# Mutations in a minibinder against a rattlesnake metalloproteinase

The target was the peptidase M12B domain of zinc metalloproteinase-disintegrin-like 3a from Crotalus adamanteus.

Target sequence: RYVELVIVADHGMFTKYNRNLTEVKTWVYEIVNTLNEIYRYLYIRVALVGLEIWSDGDLSNVTLSSGNTLDSFGEWRKRDLLRRKRHDNAQLLTAIDFSGNTIGRASIANMCDPKYSTGIVQDHSPINLLVAVTMAHEMGHNLGLHHDGKSCTCGDYICIMNATLSHQHSKYFSNCSYNQYWDYINTYTPKCILNEP

Starting binder: MKTYNLEVNGKSYKVEVKSFYAIKEALKELYGDDAGFTQEFKVPSDDDDEEDVDEYENKPSVKVKNAEEFLRKLQ

All structures and outcomes described here were predicted rather than measured, and real binding may differ.

## Y21R/K42I

Versus the starting binder, the initial reference, Y21R/K42I was predicted to bind about equally well. The helical Y21 had touched target A109, Y184 and T187, whereas arginine kept only T187, forming a hydrogen bond with it. In the binder's interface strand, I42 retained the backbone bond to target L165, an interaction that needs no lysine side chain. Neither mutation was kept.

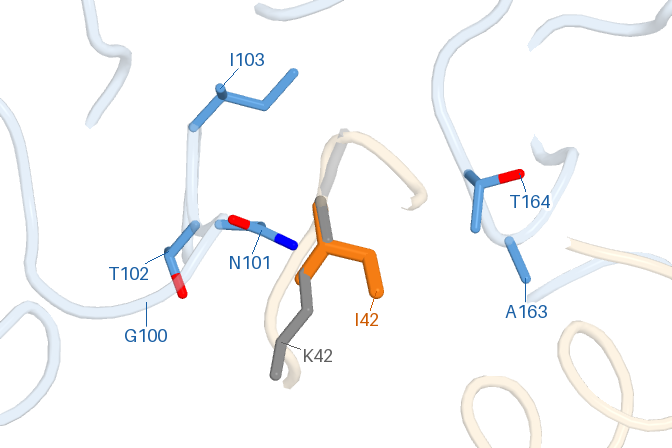
K42I, with the old side chain gray, the new one orange, and target residues including N101 and T164 blue. Only one of the repeated predictions is pictured each time, with dashes for its possible hydrogen bonds; only those that persist from model to model count as bonds in the text.

## Y21I

Under Y21I, predicted binding was essentially unaffected. Lacking a hydroxyl, isoleucine lost the hydrogen bond to the target's Y184 backbone, but lay against target D183, Y184, T187 and Y188. Nonpolar contact may have compensated. The reference was unchanged.

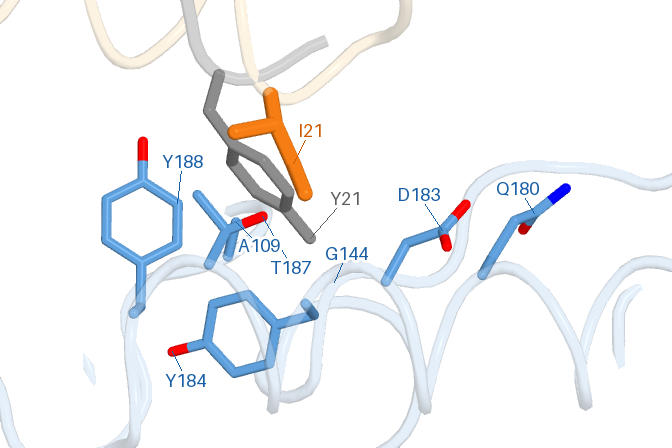
Y21I beside target D183, Y184, T187 and Y188.

## F41M

After F41M, the binder was expected to match the reference in affinity. The strand residue F41 occupied a largely hydrophobic target pocket. Methionine reached less of it, but kept contact with target I103, T134, H137 and L165 and the backbone bonds to I103 and G104, which apparently sufficed. Phenylalanine was retained.

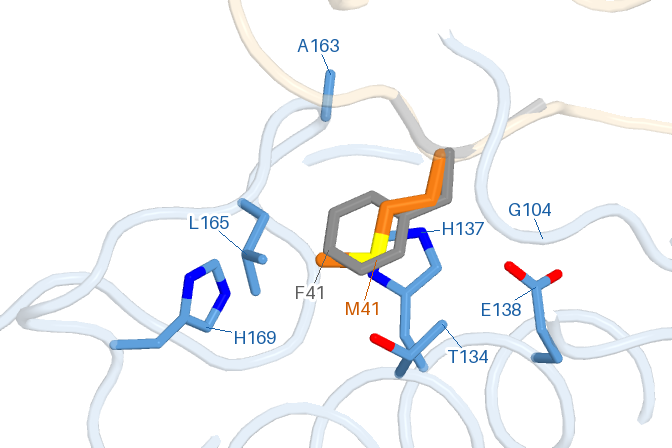
F41M among target T134, H137 and L165.

## Q39Y/E40D

Versus the reference, Q39Y/E40D bound about equally well in the model. Tyrosine stayed against target H141 and H147, exchanging glutamine's hydrogen bonds to H147 for one to H146. Next along the strand, the shorter D40 lost target S66 but preserved the salt bridge to target R105. The mutant was set aside.

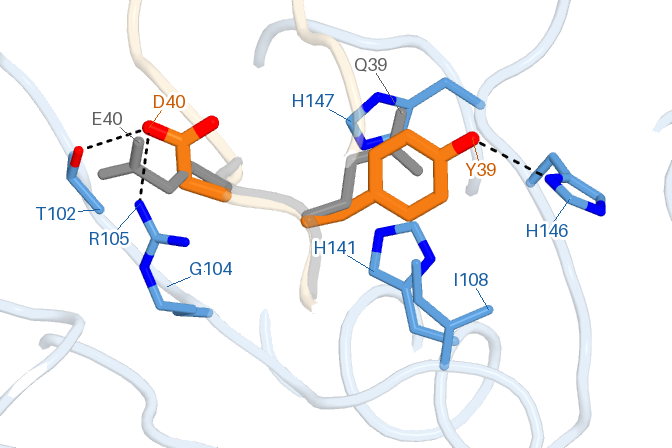
Q39Y/E40D with target R105, H141, H146 and H147.

## Y21F/F41L

Under Y21F/F41L, computed binding was about the same. F21 gave up the hydrogen bond to target Y184 while still touching that residue, and L41 kept the strand's backbone bonds and part of the pocket contact. Both sites seemed tolerant of hydrophobic substitutes, but neither mutation was adopted.

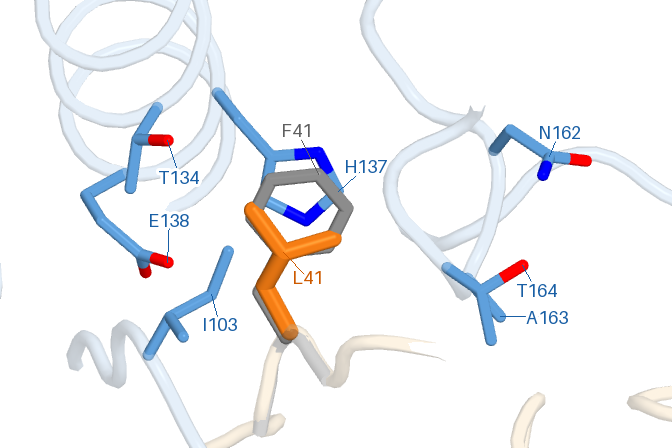
F41L among target I103, T134, H137 and T164.

## P60K

After P60K, the binder showed a predicted gain in affinity. The proline had only grazed target I108, and lysine found no stable partner. Elsewhere, binder Y4 reached target I108 and H146, and binder E7 paired with target R105. Proline lacks an amide hydrogen and suits strands poorly, so its removal from this strand may have helped indirectly. This mutant became the reference.

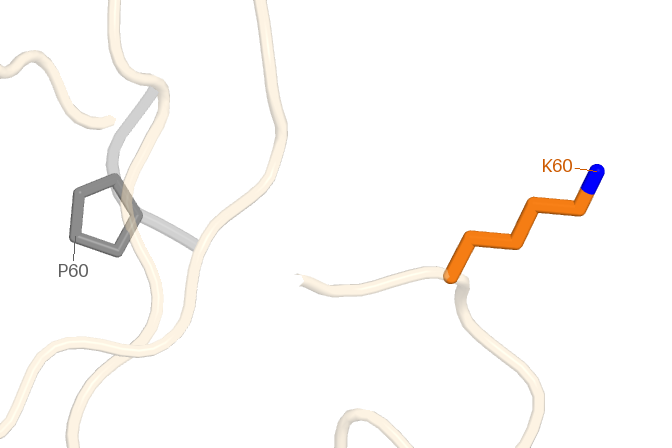
P60K, with the old binder overlaid on the new pose and no target residue close enough to draw.

## Y56R

Versus the new reference, Y56R was predicted to bind equally well. At this helical position, neither the reference's tyrosine nor the arginine engaged the target consistently, which may explain the indifference. The reference stood.

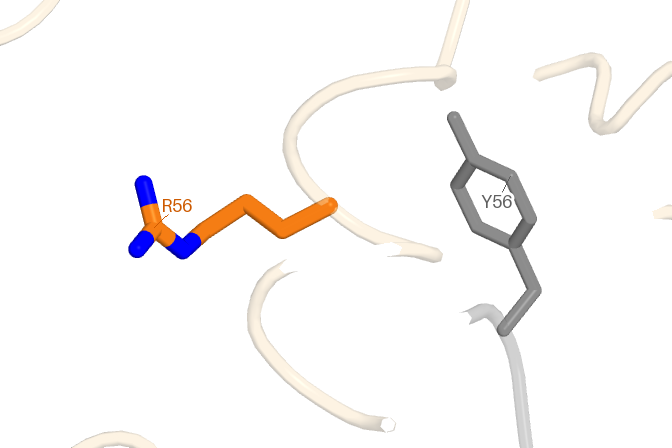
Y56R, with the old binder overlaid on the new pose and no target residue within drawing range.

## F37V/Y56R

Under F37V/Y56R, predicted binding was far better. Loop residue 37 kept its backbone bond to target I108, R56 remained unengaged, and binder T38 gained contact with target L70 and S107. Since Y56R alone had been neutral, the gain pointed to valine, by itself or together with arginine. A β-branched residue favors an extended backbone and may have settled the adjoining strand, although the contacts hardly explained so large an effect. Both mutations entered the reference.

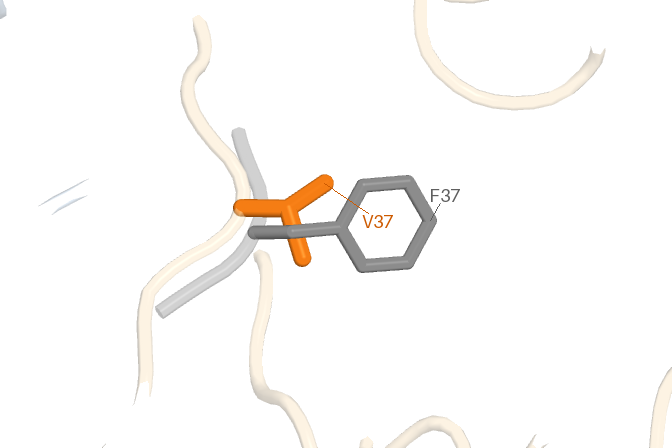
F37V, with no target residue near enough to show.

## E57A

After E57A, expected affinity was level with the reference. This helical position lost its backbone hydrogen bond to target H147 and its contact with target A163, but alanine rested against H147 instead. The carboxylate appeared dispensable. The mutant was not adopted.

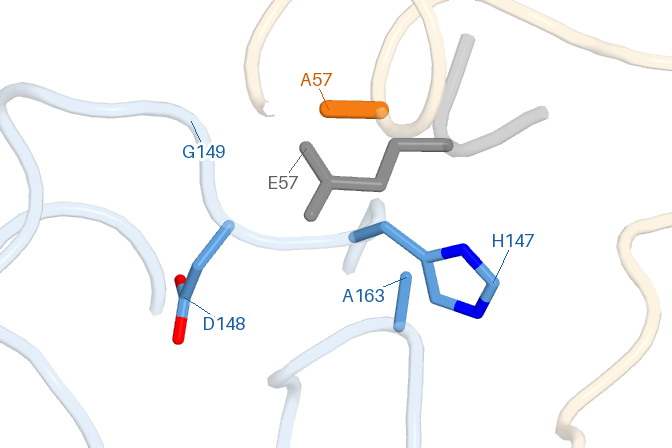
E57A near target H147 and A163.

## Q39A/K42Q/V43Y

Versus the reference, Q39A/K42Q/V43Y was predicted to bind far worse, and it could not be placed reliably on the target. Alanine could not reproduce glutamine's side-chain bond to target H147, and tyrosine may have crowded valine's site among target N101, I103 and L165. No single mutation could be blamed, and all were discarded.

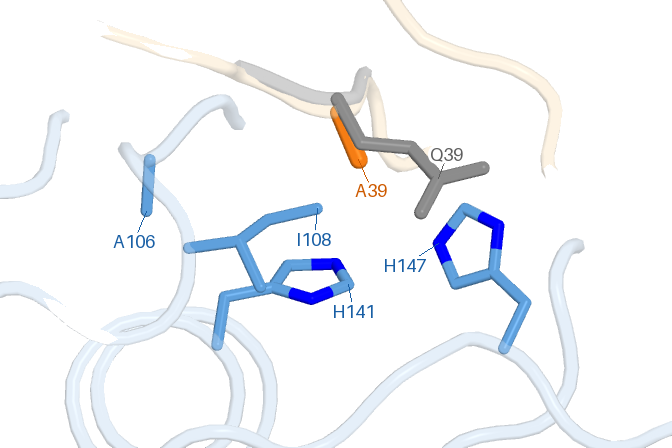
Q39A with target A106, I108, H141 and H147.

## D33K

Under D33K, modelled binding was essentially unaffected. The loop aspartate had lain near target D113, a potentially repulsive pairing. Lysine removed the like charge but formed no lasting salt bridge, and it was not kept.

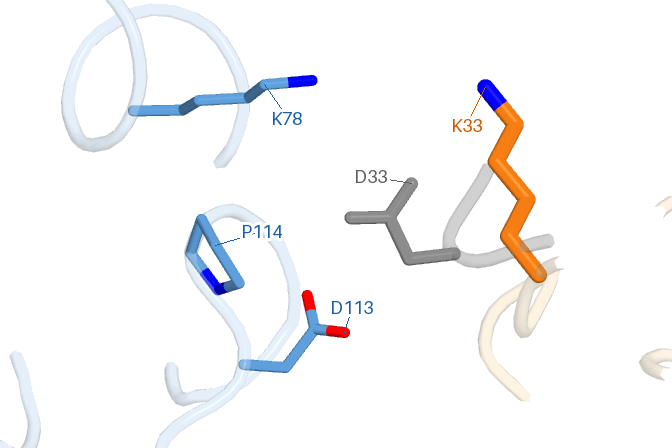
D33K near target K78, D113 and P114.

## D33L/K42H/E57T

After D33L/K42H/E57T, predicted affinity was on a par with the reference. L33 found no regular partner, H42 kept the backbone bond to target L165 while adding contact with T102, and T57 preserved glutamate's contacts with target H147 and A163. The interface changed little, and the reference remained.

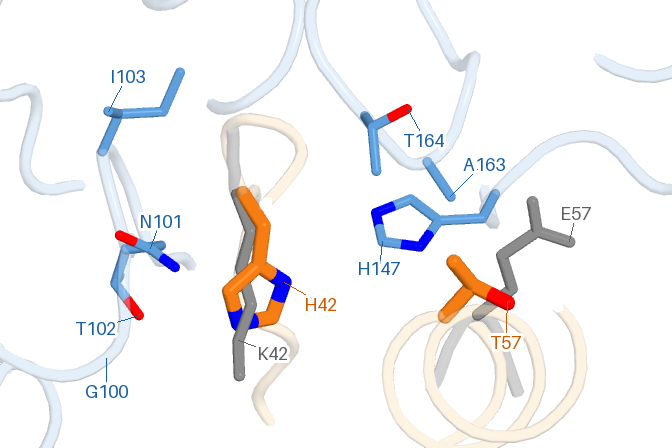
K42H/E57T with target N101, T102, H147 and A163.

## Q39N

Versus the reference, Q39N bound worse in the model. Asparagine, one methylene shorter, still touched target H141 and H147 but lost the hydrogen bond to H147, as did the backbone of binder E57. Given the earlier tolerance of tyrosine, position 39 seemed to need enough reach to bond with a target histidine. Glutamine stayed.

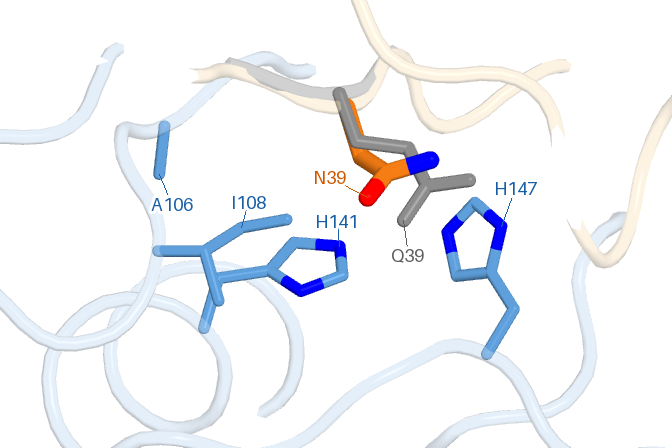
Q39N beside target I108, H141 and H147.

## V37Q/D54W

Under V37Q/D54W, computed binding was far worse, and no dependable arrangement of the complex emerged. V37 had bonded to the backbone of target I108, while the helical D54 had lacked a consistent partner. Losing valine's backbone preference or adding a bulky indole could have been responsible. The mutant was rejected.

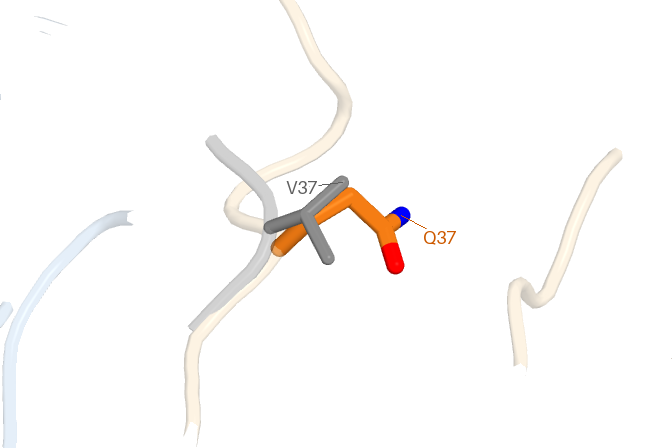
V37Q, with no target residue close enough to appear.

## G36A/D54Y/E57A

After G36A/D54Y/E57A, the binder showed an expected gain in affinity. In the loop, A36 rested on target Y116, which glycine had only brushed. Y54 newly reached target A163 and T164, while A57 kept glutamate's contacts. As E57A alone had been neutral, added nonpolar contact at 36 or 54 was the likelier cause. This mutant became the reference.

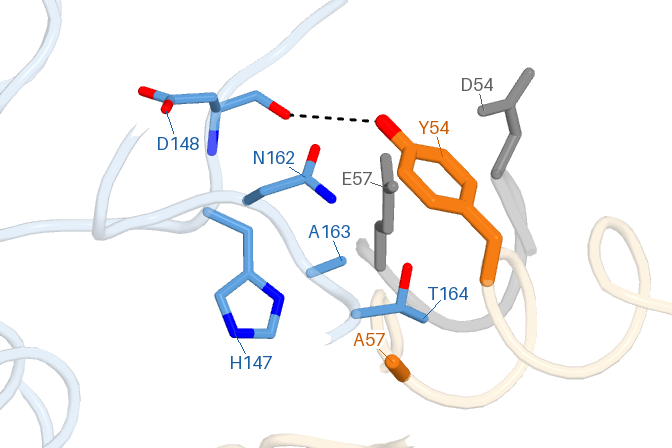
D54Y/E57A near target H147, A163 and T164, with the old binder overlaid on the new pose.

## T38Q/Q39F/V53Y

Versus this reference, T38Q/Q39F/V53Y was predicted to bind far worse. Q38 kept threonine's contacts and added a hydrogen bond to target D71, while helical residue 53 moved from target N101 to T164. F39 lay against the target histidines without hydrogen bonding to any. That loss echoed Q39N, though its contribution was not isolated. None was kept.

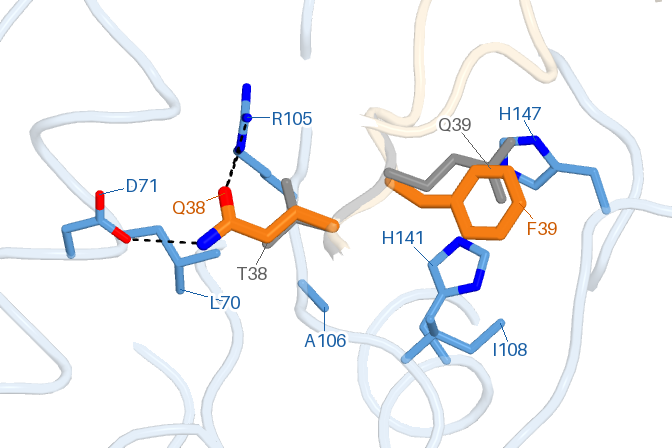
T38Q/Q39F with target D71, R105, H141 and H147.

## F20S/F41M

Under F20S/F41M, predicted binding was worse. Serine lost the helical F20's contacts with target I108 and H146, and binder Y21 withdrew from target Y184, T187 and Y188. M41 again filled less of its pocket. Because F41M had been neutral in the starting binder, F20S was the likelier cause. The reference stood.

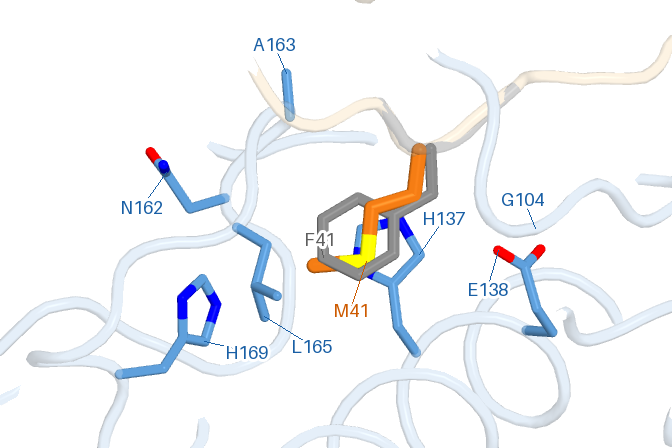
F41M among target H137, A163, L165 and H169.

## The final design

The best design carried G36A/F37V/D54Y/Y56R/E57A/P60K and was predicted to bind far better than the starting binder.

Final binder: MKTYNLEVNGKSYKVEVKSFYAIKEALKELYGDDAAVTQEFKVPSDDDDEEDVYERANKKSVKVKNAEEFLRKLQ

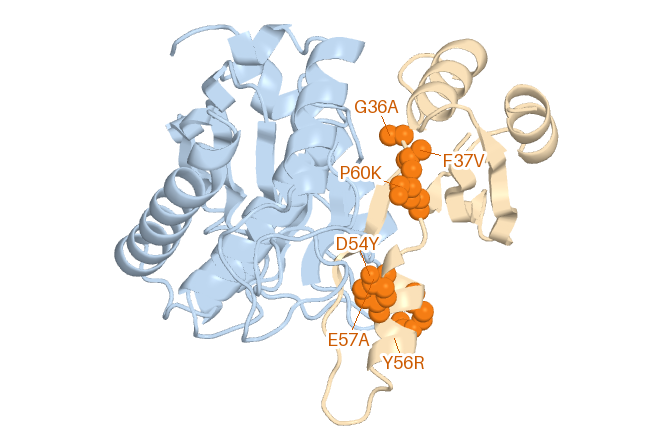
The final complex, with the target pale blue, the binder pale orange, and side chains that differ from the start as orange spheres.

The predictions favored a binder whose residues 37–43 pair through their backbone with the target's N101–I108 segment. Position 39 called for a long side chain able to hydrogen bond with target H147 or H146. Either acid at 40 paired with target R105, and phenylalanine, methionine or leucine at 41 served the hydrophobic pocket. Nearby, a large nonpolar residue at 20 appeared useful against target I108 and H146, whereas binder positions 21, 33, 42 and 57 tolerated varied chemistry.

Around this core, the predictions favored valine at 37, lysine over proline at 60, and alanine at 36 together with tyrosine at 54. They argued against shortening residue 39 and, less certainly because other mutations came along, against removing its polar group or placing serine at 20, glutamine at 37, tyrosine at 43 or tryptophan at 54.